# Design review: a minibinder for elongation factor Tu

The target, from gammaproteobacterial elongation factor Tu: MKRYDVLALIELSVEVPMPKVKGVVSGYSPHHKFHQVECLVSGVHTYPDDKVLYPGMTVMAKIKFASWEFFGSEIRIGDVFEVRELDRVVGKGVVKEIF

The starting binder: SLLEELYRVLKEVVKEGDFDKFELEAIFFQAMKELKDPEKRRVLFAAKYEVLGDKLPEDLLEGVKIDPESREEIERTAKRELEIKRKQ

A model of the two together, with the target as the first chain:
Amino acid sequence: MKRYDVLALIELSVEVPMPKVKGVVSGYSPHHKFHQVECLVSGVHTYPDDKVLYPGMTVMAKIKFASWEFFGSEIRIGDVFEVRELDRVVGKGVVKEIF
Amino acid sequence: SLLEELYRVLKEVVKEGDFDKFELEAIFFQAMKELKDPEKRRVLFAAKYEVLGDKLPEDLLEGVKIDPESREEIERTAKRELEIKRKQ
Repeated sequence: MKRYDVLALIELSVEVPMPKVKGVVSGYSPHHKFHQVECLVSGVHTYPDDKVLYPGMTVMAKIKFASWEFFGSEIRIGDVFEVRELDRVVGKGVVKEIF
Repeated sequence: SLLEELYRVLKEVVKEGDFDKFELEAIFFQAMKELKDPEKRRVLFAAKYEVLGDKLPEDLLEGVKIDPESREEIERTAKRELEIKRKQ
């Protein structure tokens, strides 16, 4: 059983209304939008070394997606995705590895 | 609370329908598209996390206030989409 599905470079945006100025830590569970996947998919982020991710920063995050077994075959290294809370895009990511 | 009642109702409907996780993601996304009010959408997304057993983002419901009429609309919208996709 895999602990994680992908390694992704994640950036939280400063250019959105109400940016996440308090930052996010491991356990953050936003939605993700890949252009080839028809719906938002949820996943849990794990950041290295108890890092807090603030707007404008990037981190290499390990992500475990709730429904990976149903959409993961569509995902490739280099794929860009949005990090969302509801319809609000709060960041972006790039797939670096697939486990 | 009104939110706890909503969550309980939706969990029961989902349990009866025997949906997989990807189906639930798609159903709740479709129901969200049908609600126009941003606060109602946020409540529906929270319900999805509760139904999936996922950790809710900490500030998703910050500042949200729901009255009984809004809760009923959210519940009806989600139930309708669940019934459309229902598998026996």

The modelled site on the target combines strand residues H31, V41, S42 and E85 with loops carrying Y28 to P30, E38 to L40, A66, S67, L86 and D87. Helical segments add K20, F70 and F71. Every structure and binding effect described here is a computational prediction, with no measurement behind it.

Each candidate is made from the best design so far, called the reference, and compared with it. The first reference is the starting binder, which has no reliably predicted position on the target.

## Binder helix 3 and the loops

Variant K48Y gives a predicted loss of affinity. The swap replaces a flexible, positively charged side chain on binder helix 3 with a bulky aromatic one. Neither version docks reliably, so contacts cannot explain the loss, and the starting binder remains the reference.

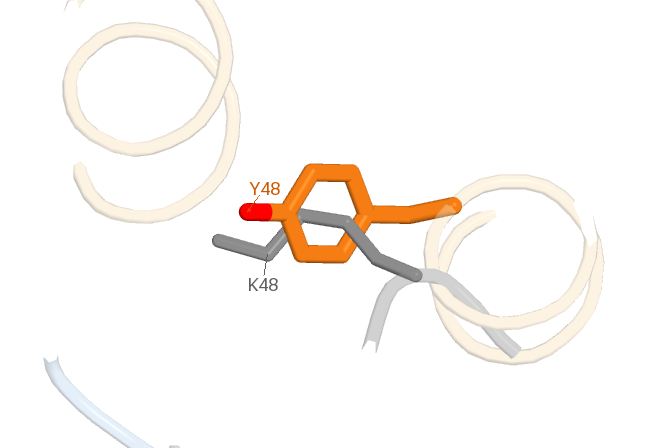
K48Y, with the old binder laid onto the new pose, the old side chain gray and the new one orange; target residues, blue in close-ups, are too distant to be drawn here. Each close-up shows one of several predicted models, with close polar atoms joined by dashes; only those that persist from model to model count as bonds in the text.

The Y49H+L52Y+D59H variant is predicted to bind less strongly. Helix 3 trades a tyrosine for a smaller ring and a leucine for a larger side chain, while the following loop loses a negative charge. Placement on the target stays uncertain, and none of the swaps is kept.

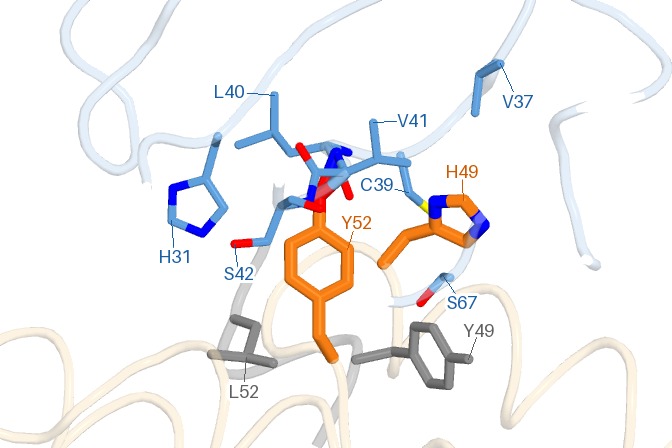
Y49H and L52Y, with the old binder laid onto the new pose near target residues including H31, L40 and S42.

Carrying D20E+R41D+L60V, the binder forms a modelled interaction weaker than that of the reference. These swaps lengthen an acidic loop residue, reverse a charge on helix 3 and shorten a hydrophobic loop residue. With no dependable pose on either side, the cause remains open and the reference stands.

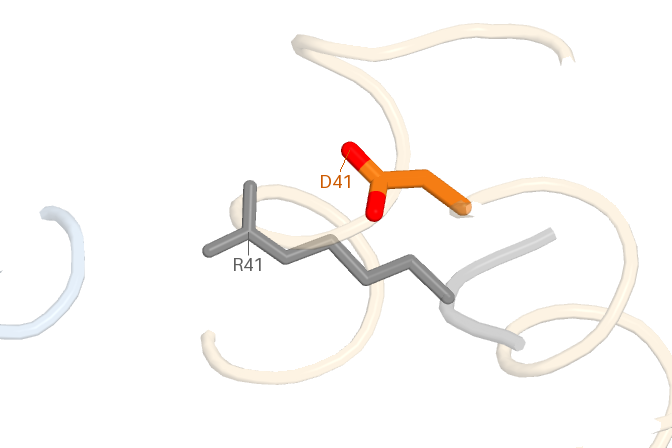
R41D, with the old binder laid onto the new pose and no target residue near enough to draw.

P57R is predicted to destabilize the complex. Arginine adds charge and removes proline's restraint on the loop backbone. The loop may benefit from that stiffness, but there are no trustworthy contacts to check this against. Binder P57 stays.

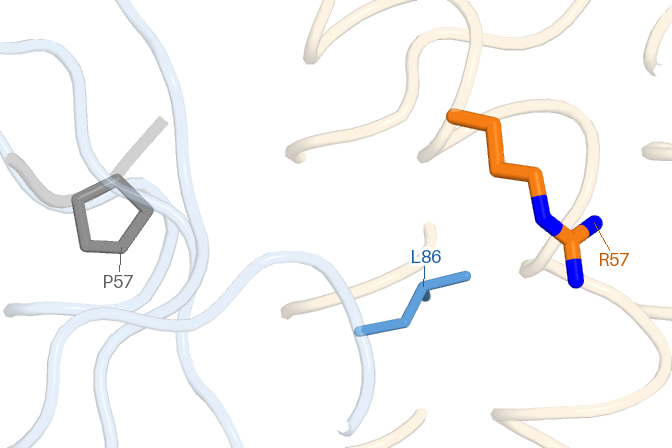
P57R near target L86, with the old binder laid onto the new pose.

For K21R+F45S+K48F, the computed result is a loss of affinity. Helix 2 keeps its positive charge at position 21, while helix 3 gives up an aromatic ring at 45 and gains one in place of the lysine at 48. Docking remains unresolved and the effects cannot be separated. The candidate is set aside.

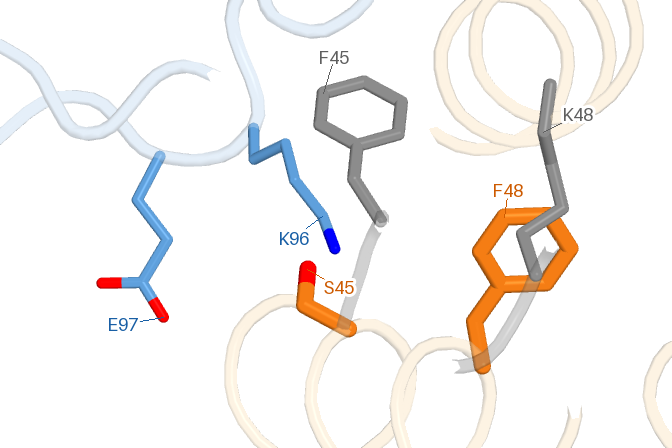
F45S and K48F near target K96 and E97, with the old binder laid onto the new pose.

## The surface around target C39, L40 and L86

The A26R+M32L+L56P variant is expected to bind far more strongly and becomes the reference. The binder now takes a well-defined position, with R26 on helix 2 resting against target C39. Neither L32 nor P56 makes a consistent target contact. Arginine's long side chain may supply packing that alanine cannot, and proline may stiffen the loop, but no swap can be credited alone.

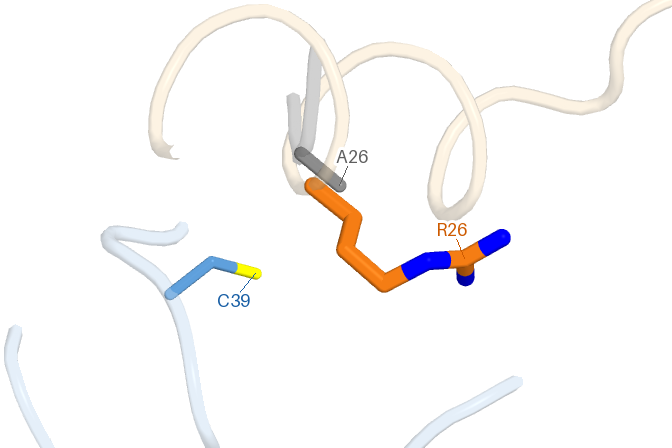
A26R beside target C39.

With L61E, the modelled interaction is far weaker than that of the reference. Binder L61 lies in the loop after helix 3 and contacts target L86; with glutamate there, the binder no longer docks reliably. A charged group is plausibly a poor neighbour for that hydrophobic side chain, though it could also disturb the loop itself. L61 is retained.

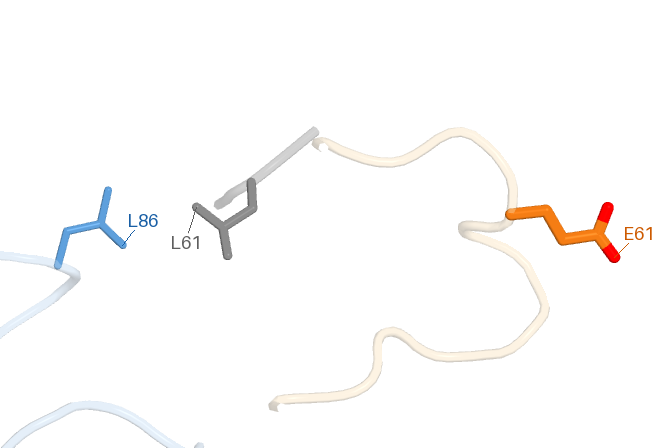
L61E beside target L86, with the variant laid onto the reference pose.

E25Y+F29Y+K55Q is predicted to destabilize the complex greatly. In the reference, binder E25 lies against target V41 and hydrogen-bonds to S67 and the backbone of S42. Binder F29, a turn along helix 2, covers target E38, C39 and L40, while binder K55 only grazes target S29. The candidate has no dependable pose and is dropped. Losing a carboxylate suited to those hydrogen bonds is one possible cause.

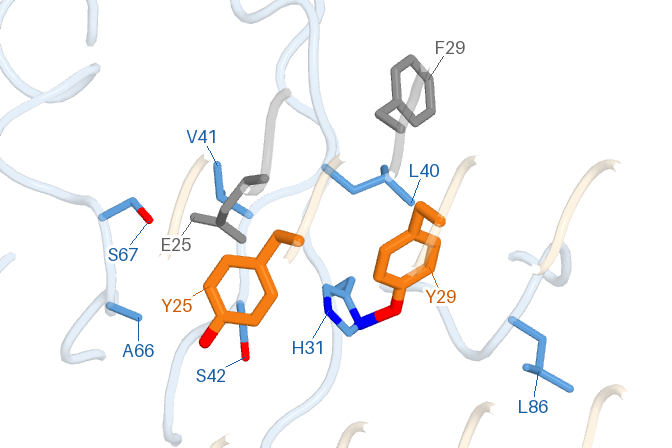
E25Y and F29Y among target residues including L40, V41, S42 and S67.

Variant F45M+K48T+L52N brings a large predicted loss of affinity. On helix 3, F45 contacts target H31, L40, L86 and D87, of which methionine keeps H31 and L86. Binder K48 hydrogen-bonds to target H31 and the L40 backbone, whereas the shorter threonine only brushes H31. Position 52 skims target S42 either way.

Elsewhere, binder Y49 gains packing against target S29, but binder F29, P57 and L60 lose touch with target E38, S29 and E85, respectively. Binder D59 also comes close to the like charge of target E85. The damage appears to be spread across the interface, and the reference is unchanged.

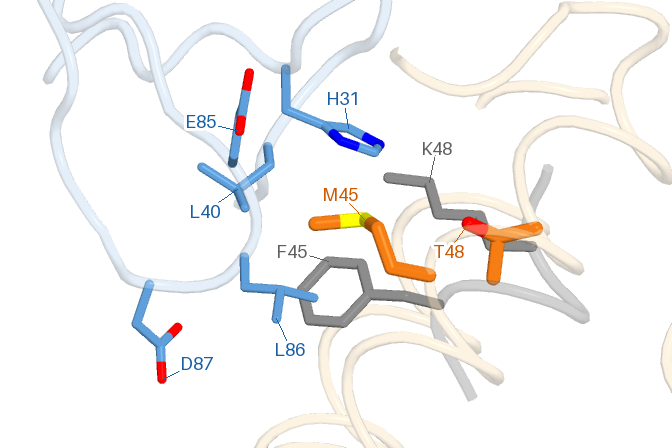
F45M and K48T with target H31, L40, E85, L86 and D87.

The R26K+F29L+L61A variant is computed to bind far less strongly and is not kept. Each swap shrinks a binder side chain that touches the target: R26 at C39, F29 along E38 to L40, and L61 at L86. The candidate loses its defined placement, which suggests that preserving charge and hydrophobic character is not enough when all are trimmed together.

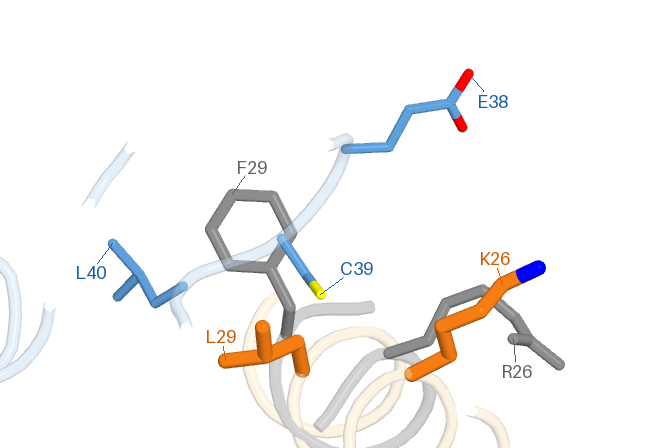
F29L and R26K near target E38, C39 and L40, with the variant laid onto the reference pose.

## Target S29 and the polar patch at S42 and S67

Carrying D20N+P57A+L60P, the binder has a far weaker predicted interaction than the reference. In the reference loops, binder D20 meets target F70, binder P57 sits on target Y28 and S29, and binder L60 touches target E85 and L86. Removing one proline and adding another may reshape the loop after helix 3, although no reliable pose remains to confirm it. The reference holds.

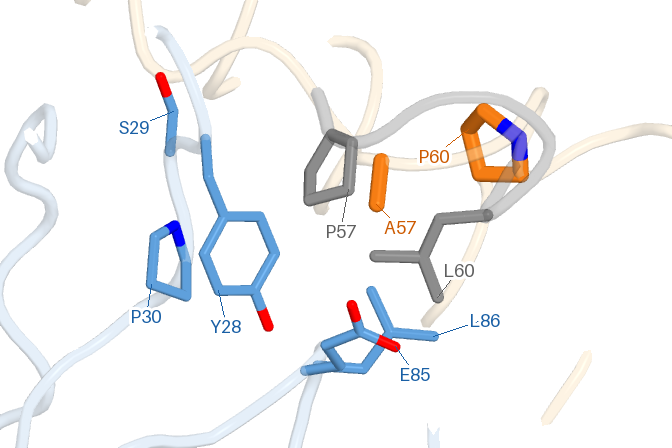
P57A and L60P near target Y28, S29, P30, E85 and L86, with the variant laid onto the reference pose.

E25Q+F45V+L60D greatly destabilizes the modelled complex and is discarded. Glutamine removes the charge from the binder's hydrogen-bonding group at target S42 and S67. Valine, which generally suits helices poorly, replaces the ring near target H31 and L86, and aspartate puts an acid where leucine met target E85 and L86. Any of these could contribute, and the new contacts cannot be assigned.

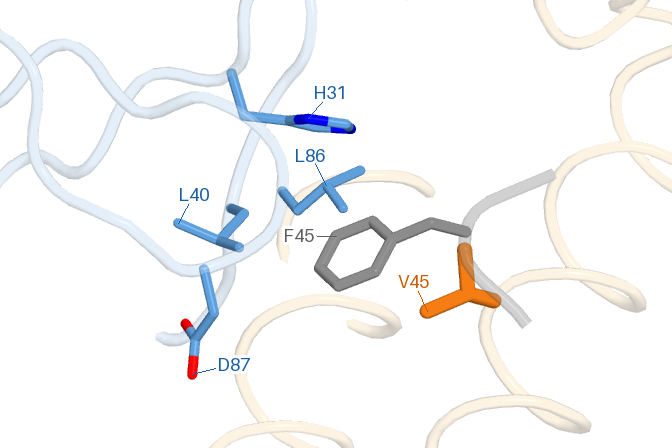
F45V near target H31, L40, L86 and D87, with the variant laid onto the reference pose.

Variant E25S+R42D+P57L shows a large drop in predicted affinity. Serine is probably too short to reproduce glutamate's hydrogen bonds to target S42 and S67. R42D reverses a charge at the fringe of target L86, and P57L removes the rigid ring lying on target Y28 and S29. The pose becomes uncertain, with no single cause identifiable, and nothing is carried forward.

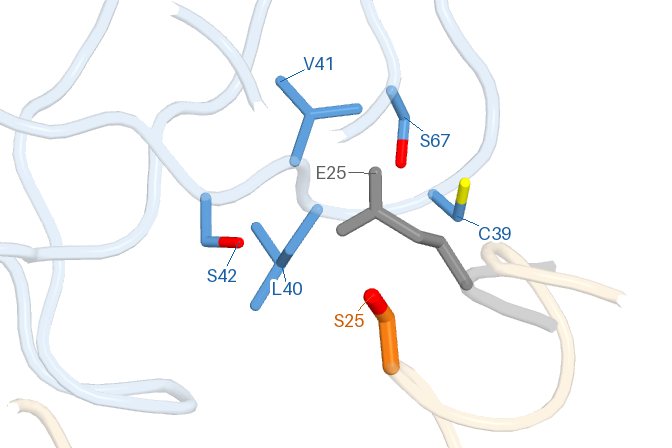
E25S with target C39, L40, V41, S42 and S67.

## The aromatic patch at target F70 and F71

The F22N+E25R+L60E variant is predicted to bind far less strongly. Binder F22, on helix 2, spans a largely hydrophobic surface of target V37, C39, V41, S67, F70 and F71, which a small polar asparagine would probably cover poorly. E25R exchanges a hydrogen-bond acceptor for a donor, and L60E risks repulsion from target E85. No reliable docking survives, so the reference stays.

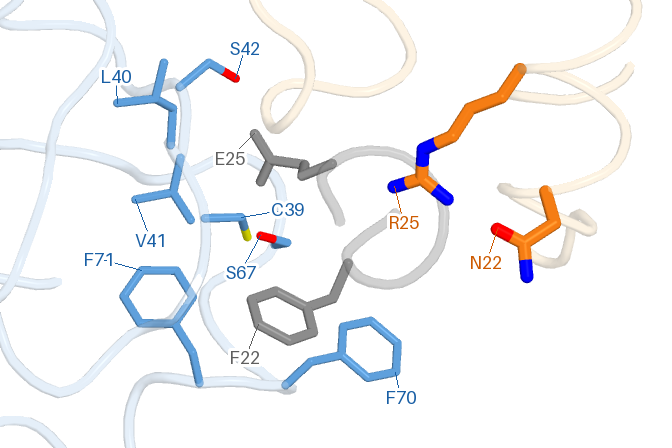
F22N and E25R near target residues including S42, S67, F70 and F71, with the variant laid onto the reference pose.

With D20N+F22L+D54L, the computed interaction is stronger than that of the reference, and all three swaps are carried forward. Binder N20 keeps the contact with target F70. Binder L22 holds target S67, F70 and F71 while giving up V37, C39 and V41. In the binder loop, position 54 trades a hydrogen bond to target S42 for leucine packing against A66.

Binder K21 now also reaches target F70, and binder E25 adds a hydrogen bond to target S42 and packing against S67. Binder F45 leaves target D87, and binder L60 leaves target E85 and L86. Helix 2 may seat better with a smaller, still hydrophobic residue at 22, but the swaps share the credit.

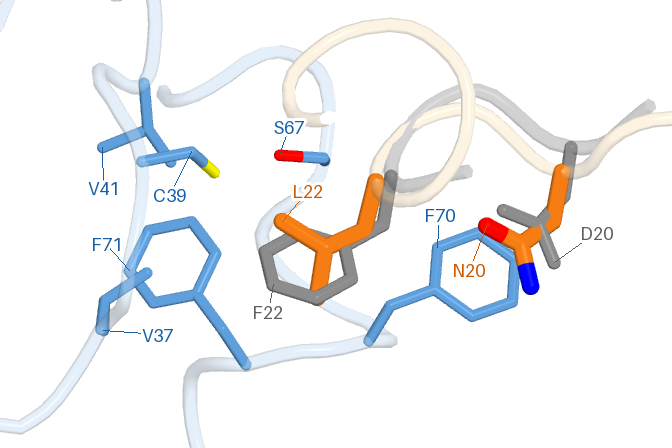
F22L and D20N with target V37, C39, V41, S67, F70 and F71.

## Binder helix 3 against target H31, L86 and D87

Y49L is predicted to destabilize the complex greatly. Binder Y49 lies against target H31 and hydrogen-bonds to it and to the S29 backbone, whereas leucine makes only glancing contact with S29 and S42. The salt bridge from binder R41 to target D87 also disappears. Binder L22 shifts from target F71 to C39, binder F29 leaves C39, and both F29 and R41 meet target L86. Tyrosine's ring and hydroxyl seem to help align the whole interface, and it is retained.

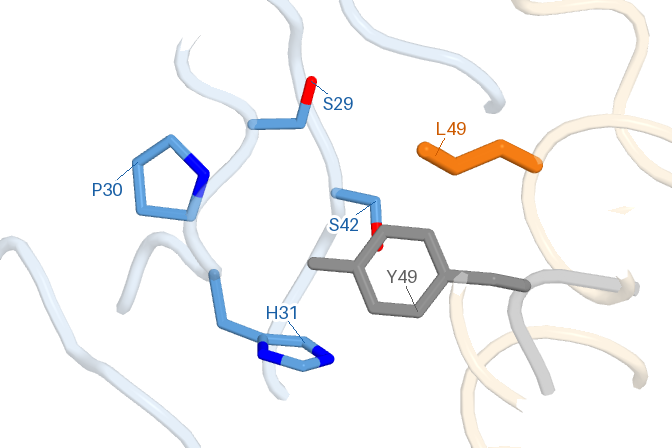
Y49L with target S29, P30, H31 and S42.

For F29I+R41H+L54Y, the prediction is a large loss of affinity. Isoleucine removes the flat ring over target E38 to L40. Histidine, shorter than arginine and mostly neutral, is unlikely to sustain the salt bridge to target D87, and tyrosine adds bulk beside target A66. The binder cannot be placed reliably, so these explanations remain tentative, and the candidate is dropped.

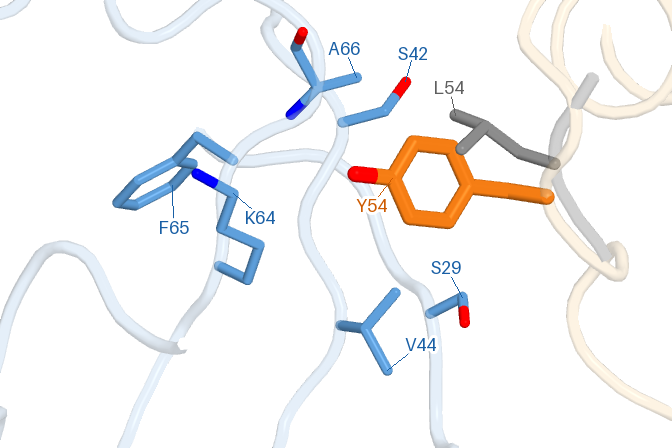
L54Y among target residues including S29, S42, V44 and A66.

The F45S variant is expected to bind more strongly and becomes the reference. Phenylalanine touches target H31, L40 and L86, while serine keeps only L86. Binder R42 gains packing against that leucine, binder K21 moves from target F70 to A66, and binder K48 and Y49 lose their hydrogen bonds to target H31.

These contacts do not readily explain the gain, though a small residue may let helix 3 settle more comfortably. The same swap was part of the unfavorable K21R+F45S+K48F candidate on the starting binder, so a combined result need not reflect what a swap does alone in another background.

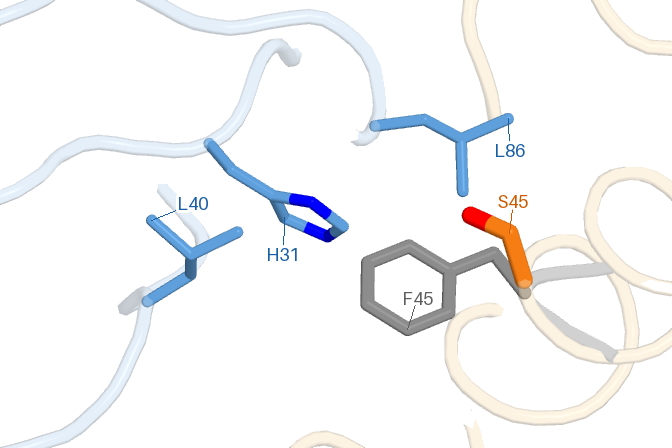
F45S with target H31, L40 and L86.

## The whole interface

The best design of the series: SLLEELYRVLKEVVKEGDFNKLELERIFFQALKELKDPEKRRVLSAAKYEVLGLKPPEDLLEGVKIDPESREEIERTAKRELEIKRKQ

It carries D20N+F22L+A26R+M32L+F45S+D54L+L56P, has a confidently modelled interface and is predicted to bind far better than the starting binder.

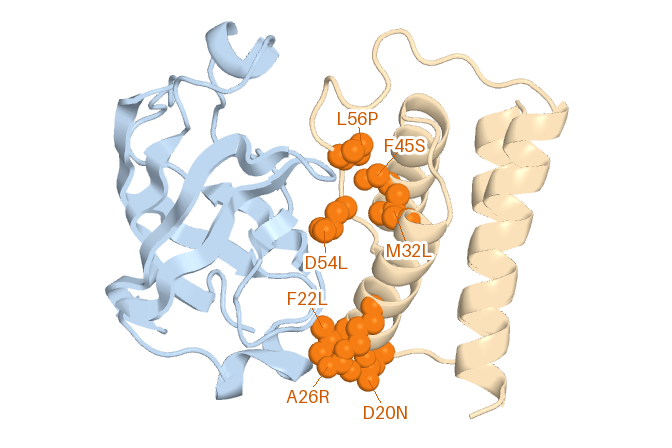
The whole final complex, with the target pale blue, the binder pale orange and the side chains that differ from the start as orange spheres.

On binder helix 2, the predictions favor a glutamate at 25 that hydrogen-bonds to target S42 and S67, with packing on either side. Leucine at 22 meets target F70 and F71, arginine at 26 lies against C39, phenylalanine at 29 covers C39 and L40, and leucine at 32 reaches L86. Every candidate replacing binder E25 or F29 fares far worse, although always alongside other swaps.

On helix 3, the clearest preferences come from single swaps: tyrosine at 49, which rests on target S29 and H31 and bonds to the S29 backbone, and a small serine over phenylalanine at 45. Long basic side chains also fit, with binder R41 pairing with target D87 and binder K48 bonding to the target L40 backbone. In the following loop, the models favor proline at 57 against target Y28 and S29. The backbone of binder K55 bonds to target S29, and binder D59 forms a salt bridge with target K20 despite the nearby acid E85.

The predictions argue most directly against leucine at binder position 49, arginine at 57 and glutamate at 61, even though L61 is not among the final contacts. They favor well-placed polar groups flanked by hydrophobic packing, and the side chain that touches the most target surface is not always the one they prefer.